# Substitutions in a nanobody against a GrlR family protein

The target was a GrlR family regulatory protein from Alcaligenes, possibly a single domain of it.

Target sequence: MLDGFWTVSFSATTDMGAGVIAIQGGKATGGDSSFTYIGTITEDESGNFAGELKVDRHNNLLPAVIPGMDNYTLAISGRVSGASFEATGRVKGNESIQMTIKGKKVA

The site was a surface of β-strands carrying Phe5, Ala18, Gly19, Val20, Thr29, Asp32 and Val106, together with loop residues such as Ser33 and His58. The binder was a 125-residue nanobody that met it with all three CDR loops and part of its framework.

Starting nanobody: QVQLVESGGGSVQAGGSLRLSCAASGRIDSGYFMAWFRQAPGKERENVAVIIWAFGFTYYAESVKGRFTISRDNAKNTVYLQMNSLKPEDTAVYYCAAIDLGSRRTTEKLGKIYWGQGTQVTVSS

Predicted structure:
Amino acid sequence: MLDGFWTVSFSATTDMGAGVIAIQGGKATGGDSSFTYIGTITEDESGNFAGELKVDRHNNLLPAVIPGMDNYTLAISGRVSGASFEATGRVKGNESIQMTIKGKKVA
Amino acid sequence: QVQLVESGGGSVQAGGSLRLSCAASGRIDSGYFMAWFRQAPGKERENVAVIIWAFGFTYYAESVKGRFTISRDNAKNTVYLQMNSLKPEDTAVYYCAAIDLGSRRTTEKLGKIYWGQGTQVTVSS
Repeated sequence: MLDGFWTVSFSATTDMGAGVIAIQGGKATGGDSSFTYIGTITEDESGNFAGELKVDRHNNLLPAVIPGMDNYTLAISGRVSGASFEATGRVKGNESIQMTIKGKKVA
Repeated sequence: QVQLVESGGGSVQAGGSLRLSCAASGRIDSGYFMAWFRQAPGKERENVAVIIWAFGFTYYAESVKGRFTISRDNAKNTVYLQMNSLKPEDTAVYYCAAIDLGSRRTTEKLGKIYWGQGTQVTVSS
């Protein structure tokens, strides 16, 4: 079940990062020290999920994980099992750019 | 390493207010999220509110939105939870947490969470 508060790690070819995300009723809200994540995620009965996250910079403390990209939308697909999930995010408008996302439920 | 000490818990009648404090020892920087969680008897621990230390991003659980406010005092290295319009359903042990997002090269520490010992809040009807 995706509803909850999560720590997430995400990695792309050249870099990686971490953040937090709260998911409630299909709404996802979160961020890290330099970026916000806001979007919608729909989970099916088997624990598969899909959605979109808008990623926006809110300060200049950390470099972007995807070089040169400060604002973008990720198309998300993944699977939740217990207190963990794994997902892939693909940048809308340039789907060759993708990242692996892993989550651990805090509560 | 970060150590957290909560204070300000206690008993209050419904409709009342309490202010919880969480004093951090050690360095809190832009890489930390501070949060409040609570655990009521017989229930799983739940997130109540989150604040990014360096930036004013906040999140609130729907059950407390509009009634609770998370804030911080940089000079005192302290995070607060102002709880207004308290209800019996708010009765719980409240925990402060510091969530260390780590550096980009230390993913093994991603999501490391430092917890306080908790402070009891009891709201009587």

All structures and binding effects here are model predictions, not experimental findings. Numbering is sequential along each chain rather than by an antibody scheme. Each mutant was made from the nanobody baseline, the best design up to that point, and compared with it.

## Isoleucine 99 to aspartate

Ile99, in CDR3, rested against target Phe5 and Val20. In predicted binding, aspartate was a large step backward. The mutant could not be placed reliably on the target, probably because burying a carboxylate against nonpolar side chains costs its hydration and offers nothing in return.

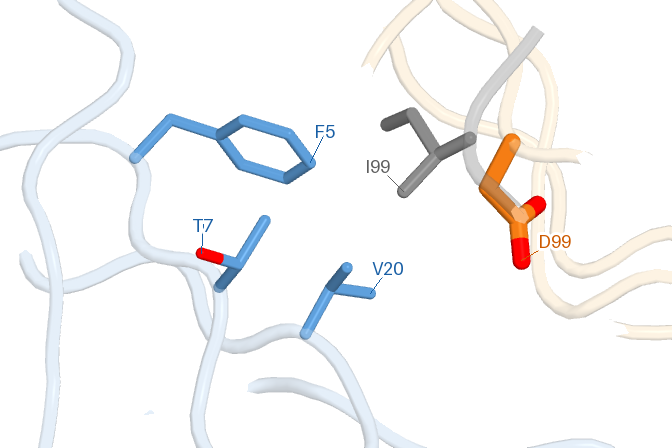
Isoleucine 99 to aspartate near target Phe5, Thr7 and Val20, with the old side chain gray, the new one orange and target residues blue. In every panel, a dashed line is a polar contact in that particular model; the description keeps to bonds found in a majority of the models.

## Phenylalanine 33 to asparagine

Phe33, in CDR1, lay against target Val20, Gly31 and Asp32. The complex with asparagine was predicted to be far looser than the baseline's. No dependable binding mode emerged, and a polar amide may have been ill suited to the space beside target Val20.

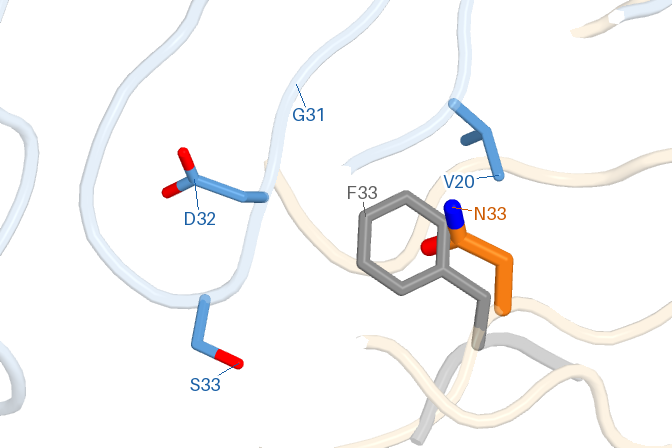
Phenylalanine 33 to asparagine near target Val20, Gly31, Asp32 and Ser33.

## Phenylalanine 55 to valine

Phe55, in CDR2, leaned on target His58. Against the baseline, valine was computed to be about equivalent. It touched target His58 and Asn59, while binder Leu110 lost target Ser9. The aromatic ring seemed dispensable.

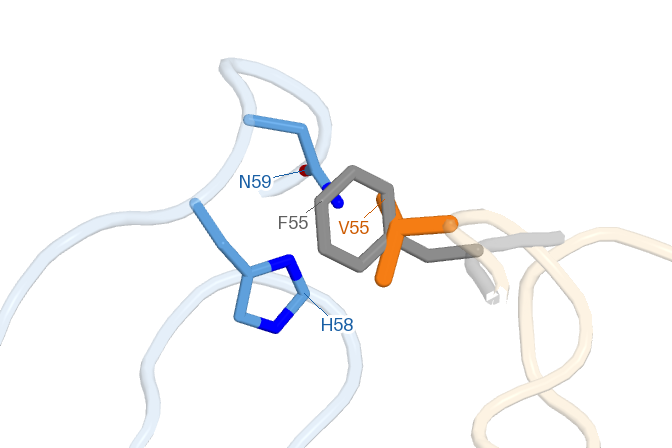
Phenylalanine 55 to valine near target His58 and Asn59.

## Valine 50 to isoleucine and phenylalanine 55 to histidine

In CDR2, Val50 contacted target Phe5, and Phe55 target His58. The pair was a step backward in modelled binding, and the mutant's placement was uncertain. Isoleucine may have crowded target Phe5, but neither substitution was tested alone.

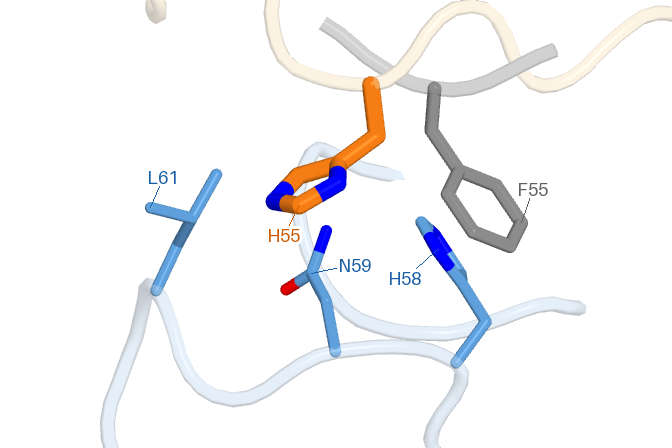
Phenylalanine 55 to histidine near target His58, Asn59 and Leu61.

## Glycine 31 to asparagine and phenylalanine 55 to histidine

Gly31, in CDR1, only grazed target Ser33, while Phe55 lay against target His58. This complex was predicted to be about as tight as the baseline's. Asn31 hydrogen-bonded to target Ser33, and His55 both touched and hydrogen-bonded to target His58. Such bonds may merely replace bonds to water. The tolerance of His55 here cast suspicion on Ile50 in the preceding mutant.

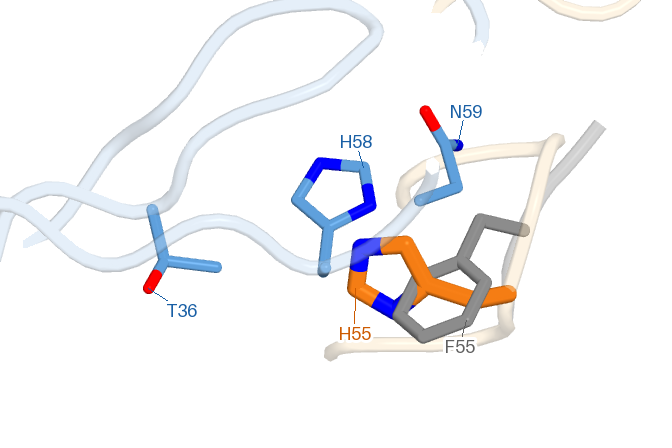
Phenylalanine 55 to histidine near target Thr36, His58 and Asn59.

## Leucine 101 to methionine

Leu101, in CDR3, covered target Ala18 and Gly19. Compared with the baseline, methionine gave weaker predicted binding. It kept the same partners, so contacts did not explain the loss, although a longer, more flexible chain may cost more to immobilize.

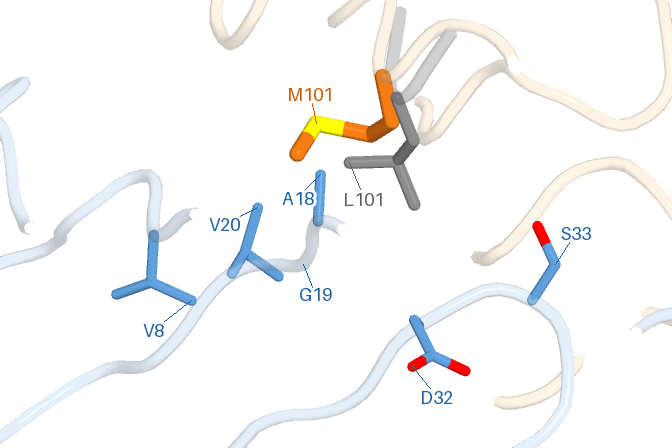
Leucine 101 to methionine near target Ala18, Gly19, Val20 and Asp32.

## Leucine 101 to proline and leucine 110 to alanine

These CDR3 leucines shared target Ala18, with Leu101 also reaching target Gly19 and Leu110 target Ser9. In computed binding, the pair was a setback, and no trustworthy arrangement was found. Proline restricts the backbone and lacks an amide hydrogen, while alanine removes nonpolar surface; either could have mattered.

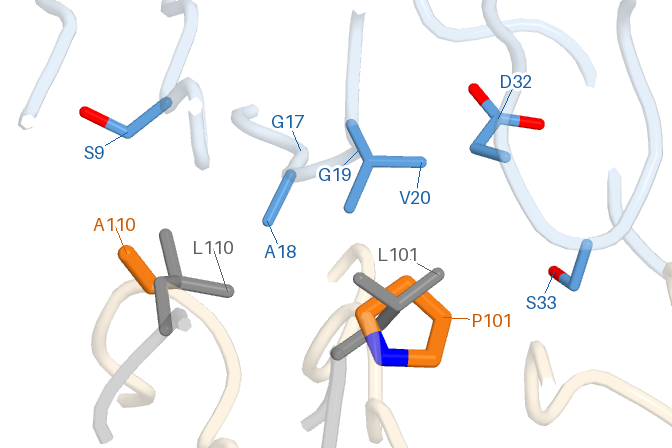
Leucine 101 to proline and leucine 110 to alanine near target Ser9, Ala18 and Gly19.

## Phenylalanine 55 to serine

Phe55 still rested on target His58. The complex bearing serine was predicted to be tighter, and it became the baseline. Ser55 only brushed target Ser33, His58, Asn59 and Leu61, but other contacts appeared: binder Ile52 with target Asp32, binder Phe57 with target His58, and binder Leu101 with target Thr7. A side chain smaller than valine may have let neighboring residues settle closer.

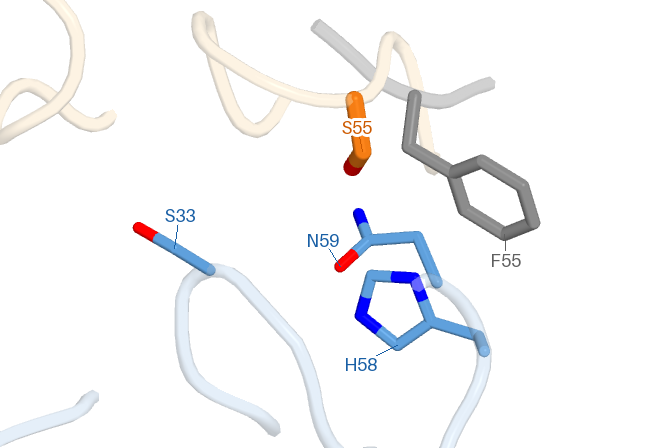
Phenylalanine 55 to serine near target Ser33, His58 and Asn59.

## Phenylalanine 33 to glycine and tyrosine 59 to isoleucine

Phe33 lay against target Val20, Gly31 and Asp32, while Tyr59, in CDR2, now scarcely reached target Thr29. Against the baseline, predicted binding was far stronger, and both substitutions were carried forward.

Gly33 made no lasting contact, Ile59 fitted against target Thr29 and Gly30, and binder Ala54 met target Ser33. The contacts gained with Ser55 disappeared. Unlike asparagine, glycine may have cleared space without introducing a polar side chain, but the credit could not be divided between the substitutions.

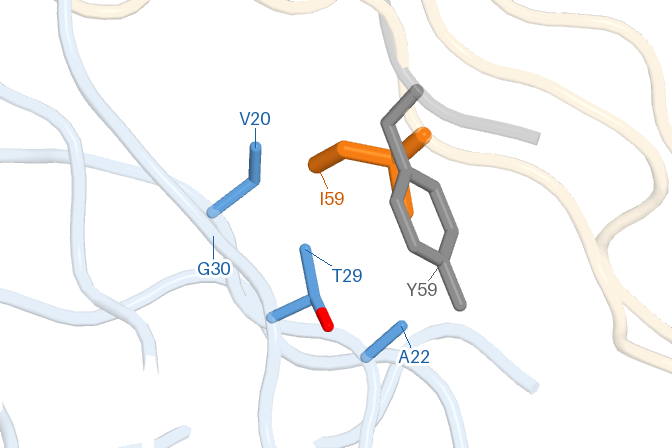
Tyrosine 59 to isoleucine near target Val20, Ala22, Thr29 and Gly30.

## Isoleucine 52 to valine

Ile52, in CDR2, lightly touched target Val20, Gly31, Asp32 and Ser33. Valine was a step backward in predicted binding. It skimmed only target Asp32 and Ser33, although binder Leu101 gained target Asp32. Isoleucine's extra carbon probably filled useful space.

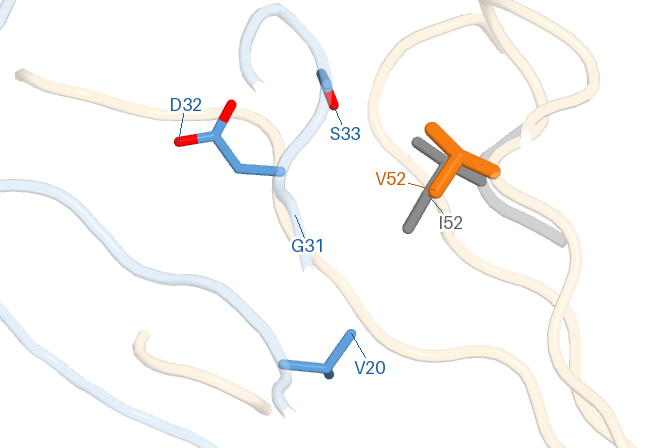
Isoleucine 52 to valine near target Val20, Gly31, Asp32 and Ser33.

## Glycine 31 to arginine and isoleucine 52 to tryptophan

Gly31 grazed target Ser33, and Ile52 made the light contacts just described. The mutant complex was modelled as looser than the baseline's. Arg31 found no stable partner. Trp52 pressed against target Val20, Gly31, Asp32 and Ser33 and hydrogen-bonded to the backbone of that aspartate, while binder Ala54 lost target Ser33. The indole may have displaced its neighbors, though arginine could also have been responsible.

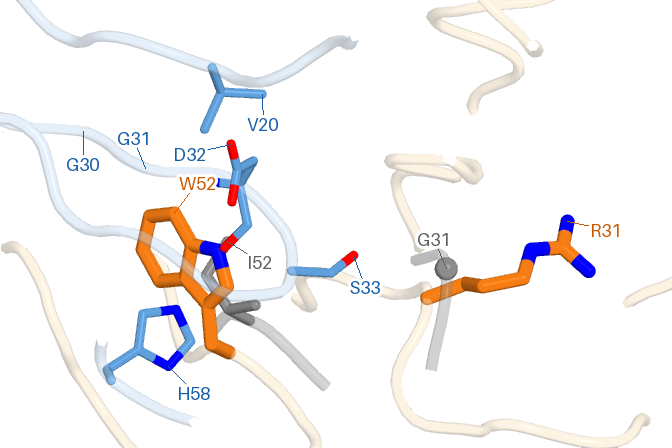
Isoleucine 52 to tryptophan and glycine 31 to arginine near target Val20, Gly31, Asp32 and Ser33.

## Phenylalanine 57 to asparagine and isoleucine 113 to phenylalanine

Phe57, in CDR2, contacted target Thr36, and Ile113, in CDR3, target Val106. Relative to the baseline, computed binding was much weaker. Asn57 instead touched and hydrogen-bonded to target His58, Phe113 spread over target Phe5, Thr7 and Val106, and binder Ala54 lost target Ser33. Either removing the ring at 57 or adding bulk at 113 may have outweighed the new contacts.

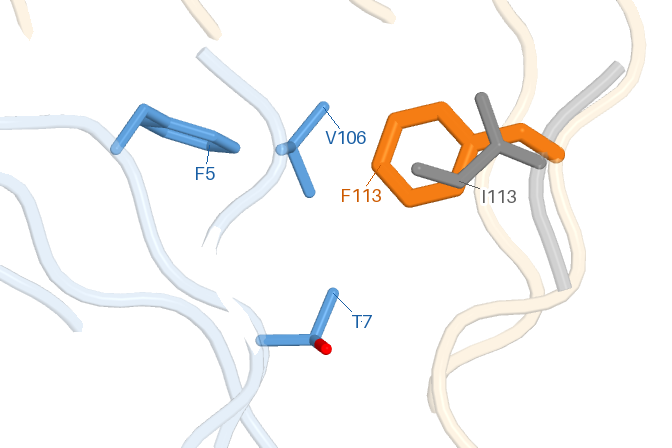
Isoleucine 113 to phenylalanine near target Phe5, Thr7 and Val106.

## Isoleucine 59 to threonine

Ile59 sat against target Thr29 and Gly30. In modelled binding, threonine lost ground. It retained only target Thr29, although binder Phe57, Leu101 and Leu110 gained target Gly30, Asp32 and Val8, respectively. The shorter, more polar side chain probably covered this patch less well.

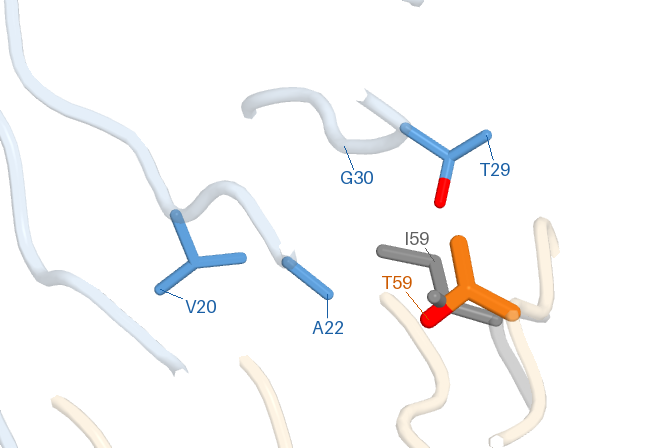
Isoleucine 59 to threonine near target Val20, Ala22, Thr29 and Gly30.

## Isoleucine 99 to leucine and leucine 101 to glutamate

Ile99 contacted target Phe5 and Val20, and Leu101 target Gly19. The resulting complex was predicted to be far looser than the baseline's. Leu99 kept the same partners, while Glu101 lay against target Asp32 and hydrogen-bonded to target Ser33, including its backbone. Binder Phe57 and Ile113 gained contacts, and binder Ala54 lost target Ser33. Repulsion between the neighboring carboxylates was a plausible cause, but leucine's effect was not isolated.

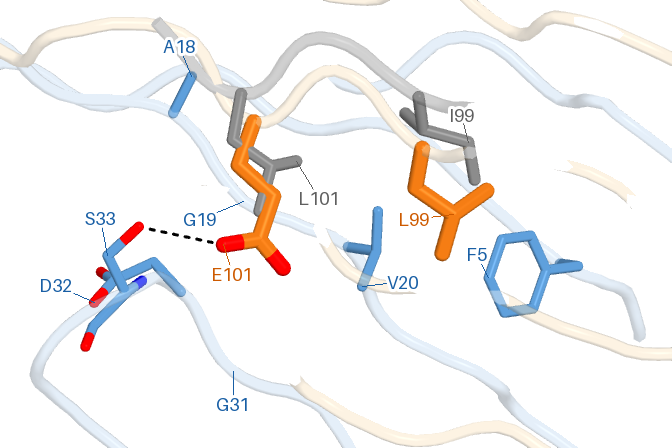
Leucine 101 to glutamate and isoleucine 99 to leucine near target Phe5, Val20, Asp32 and Ser33.

## Leucine 101 to valine

Leu101 rested on target Gly19. Against the baseline, valine gave stronger predicted binding and was carried forward. Val101 touched target Gly19, Val20 and Asp32, and its backbone hydrogen-bonded to target Ser33, including a backbone-to-backbone bond. Binder Arg45 bonded to the backbone of target Val106, binder Phe57 reached target Thr29, and binder Leu110 exchanged target Ser9 for Met16. A short, β-branched side chain probably let the CDR3 backbone approach more closely.

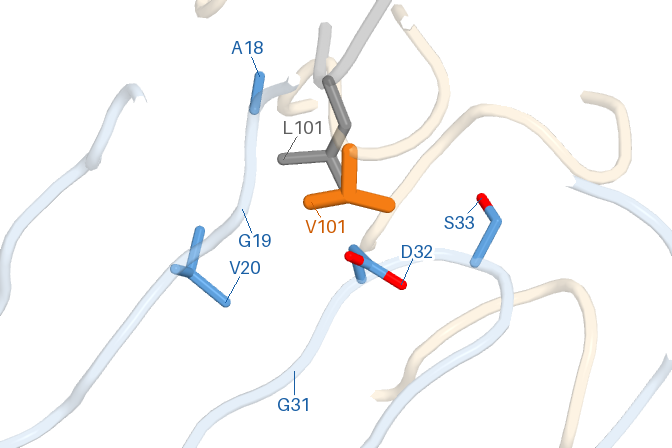
Leucine 101 to valine near target Gly19, Val20, Asp32 and Ser33.

## Serine 30 to alanine and glutamate 108 to aspartate

Ser30, in CDR1, hydrogen-bonded through its backbone to target Ser33, while Glu108, in CDR3, had no consistent partner. The pair was neither a gain nor a loss in predicted binding and was not adopted. Ala30 kept the bond, which needed no hydroxyl, and Asp108 likewise had no steady partner.

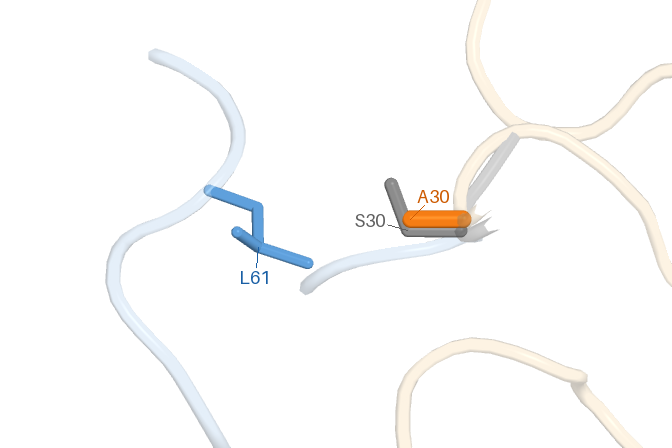
Serine 30 to alanine, with target Leu61 drawn.

## Isoleucine 52 to alanine

Ile52 still only skimmed target Val20, Gly31, Asp32 and Ser33. The complex with alanine was computed to be far looser. Ala52 held no stable contact, and binder Arg45, Ala54 and Ser55 lost target Val106, Ser33 and His58, respectively, although binder Leu110 regained target Ser9. Together with the valine mutant, this suggested that isoleucine's volume supported the surrounding interface.

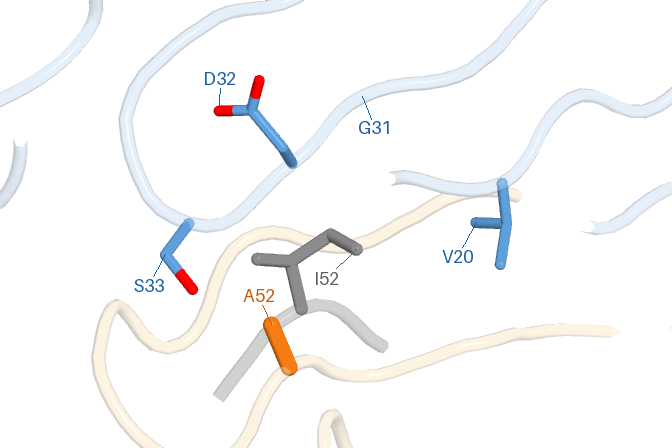
Isoleucine 52 to alanine near target Val20, Gly31, Asp32 and Ser33.

## Valine 101 to tyrosine

Val101 touched target Gly19, Val20 and Asp32, with its backbone bonded to target Ser33. Compared with the baseline, tyrosine gave far weaker predicted binding. It contacted target Ala18, Gly19 and Asp32, but the bonds to target Ser33 vanished. Binder Arg105 and Leu110 also lost target Met16, and binder Arg45 lost target Val106. The ring probably held CDR3 away from the surface.

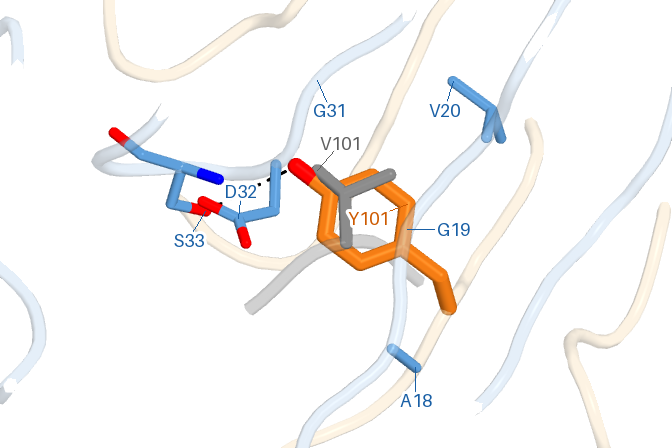
Valine 101 to tyrosine near target Ala18, Gly19, Asp32 and Ser33.

## Valine 101 to threonine

Val101 again began against target Gly19, Val20 and Asp32, bonded to target Ser33. Threonine left modelled binding about unchanged, so valine stayed. Thr101 kept target Asp32 and the backbone bonds, trading contact with target Gly19 and Val20 for another hydrogen bond to target Ser33. Its valine-like shape suggested that compactness mattered more here than being nonpolar.

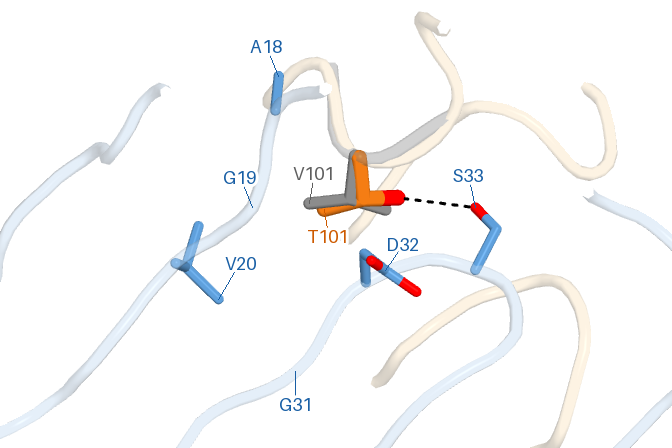
Valine 101 to threonine near target Gly19, Val20, Asp32 and Ser33.

## The resulting design and what the target favors

The best design carried phenylalanine 33 to glycine, phenylalanine 55 to serine, tyrosine 59 to isoleucine and leucine 101 to valine. It was predicted to bind far better than the starting nanobody, with a confidently modelled interface.

Final nanobody: QVQLVESGGGSVQAGGSLRLSCAASGRIDSGYGMAWFRQAPGKERENVAVIIWASGFTIYAESVKGRFTISRDNAKNTVYLQMNSLKPEDTAVYYCAAIDVGSRRTTEKLGKIYWGQGTQVTVSS

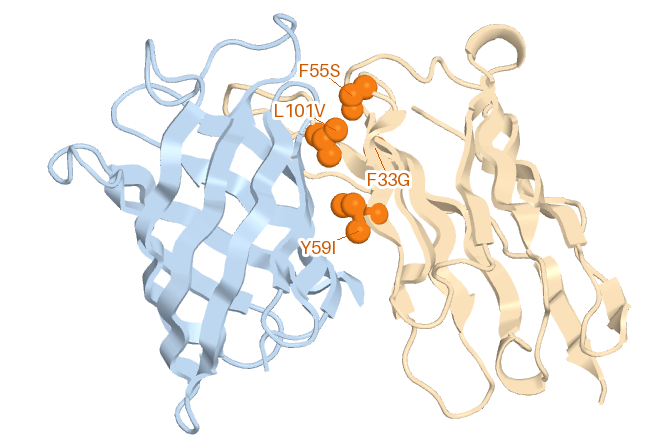
The final complex, with the target pale blue, the binder pale orange and side chains that differ from the start as orange spheres.

The predictions favored nonpolar cover for target Phe5, Val20 and Val106, supplied by binder Phe37, Val50, Ile99, Ile113 and Trp115. In CDR3, they favored valine or threonine at 101, with its backbone bonded to target Ser33. Binder Ser103 and Arg105 paired with the backbones of target Ala18 and Met16, and binder Arg104 formed a salt bridge with target Asp32, though these positions were never varied.

In CDR2, the models preferred isoleucine at 52, a small serine at 55, and isoleucine at 59 against target Thr29 and Gly30, the last introduced together with glycine at 33 in CDR1. Binder Phe57 remained against target Thr29 and Thr36.

The predictions argued against aspartate at 99, asparagine at 33, shorter side chains at 52 or 59, and long or bulky ones at 101, probably including an acid beside target Asp32. Overall, they favored a close fit over simply adding contacts or hydrogen bonds.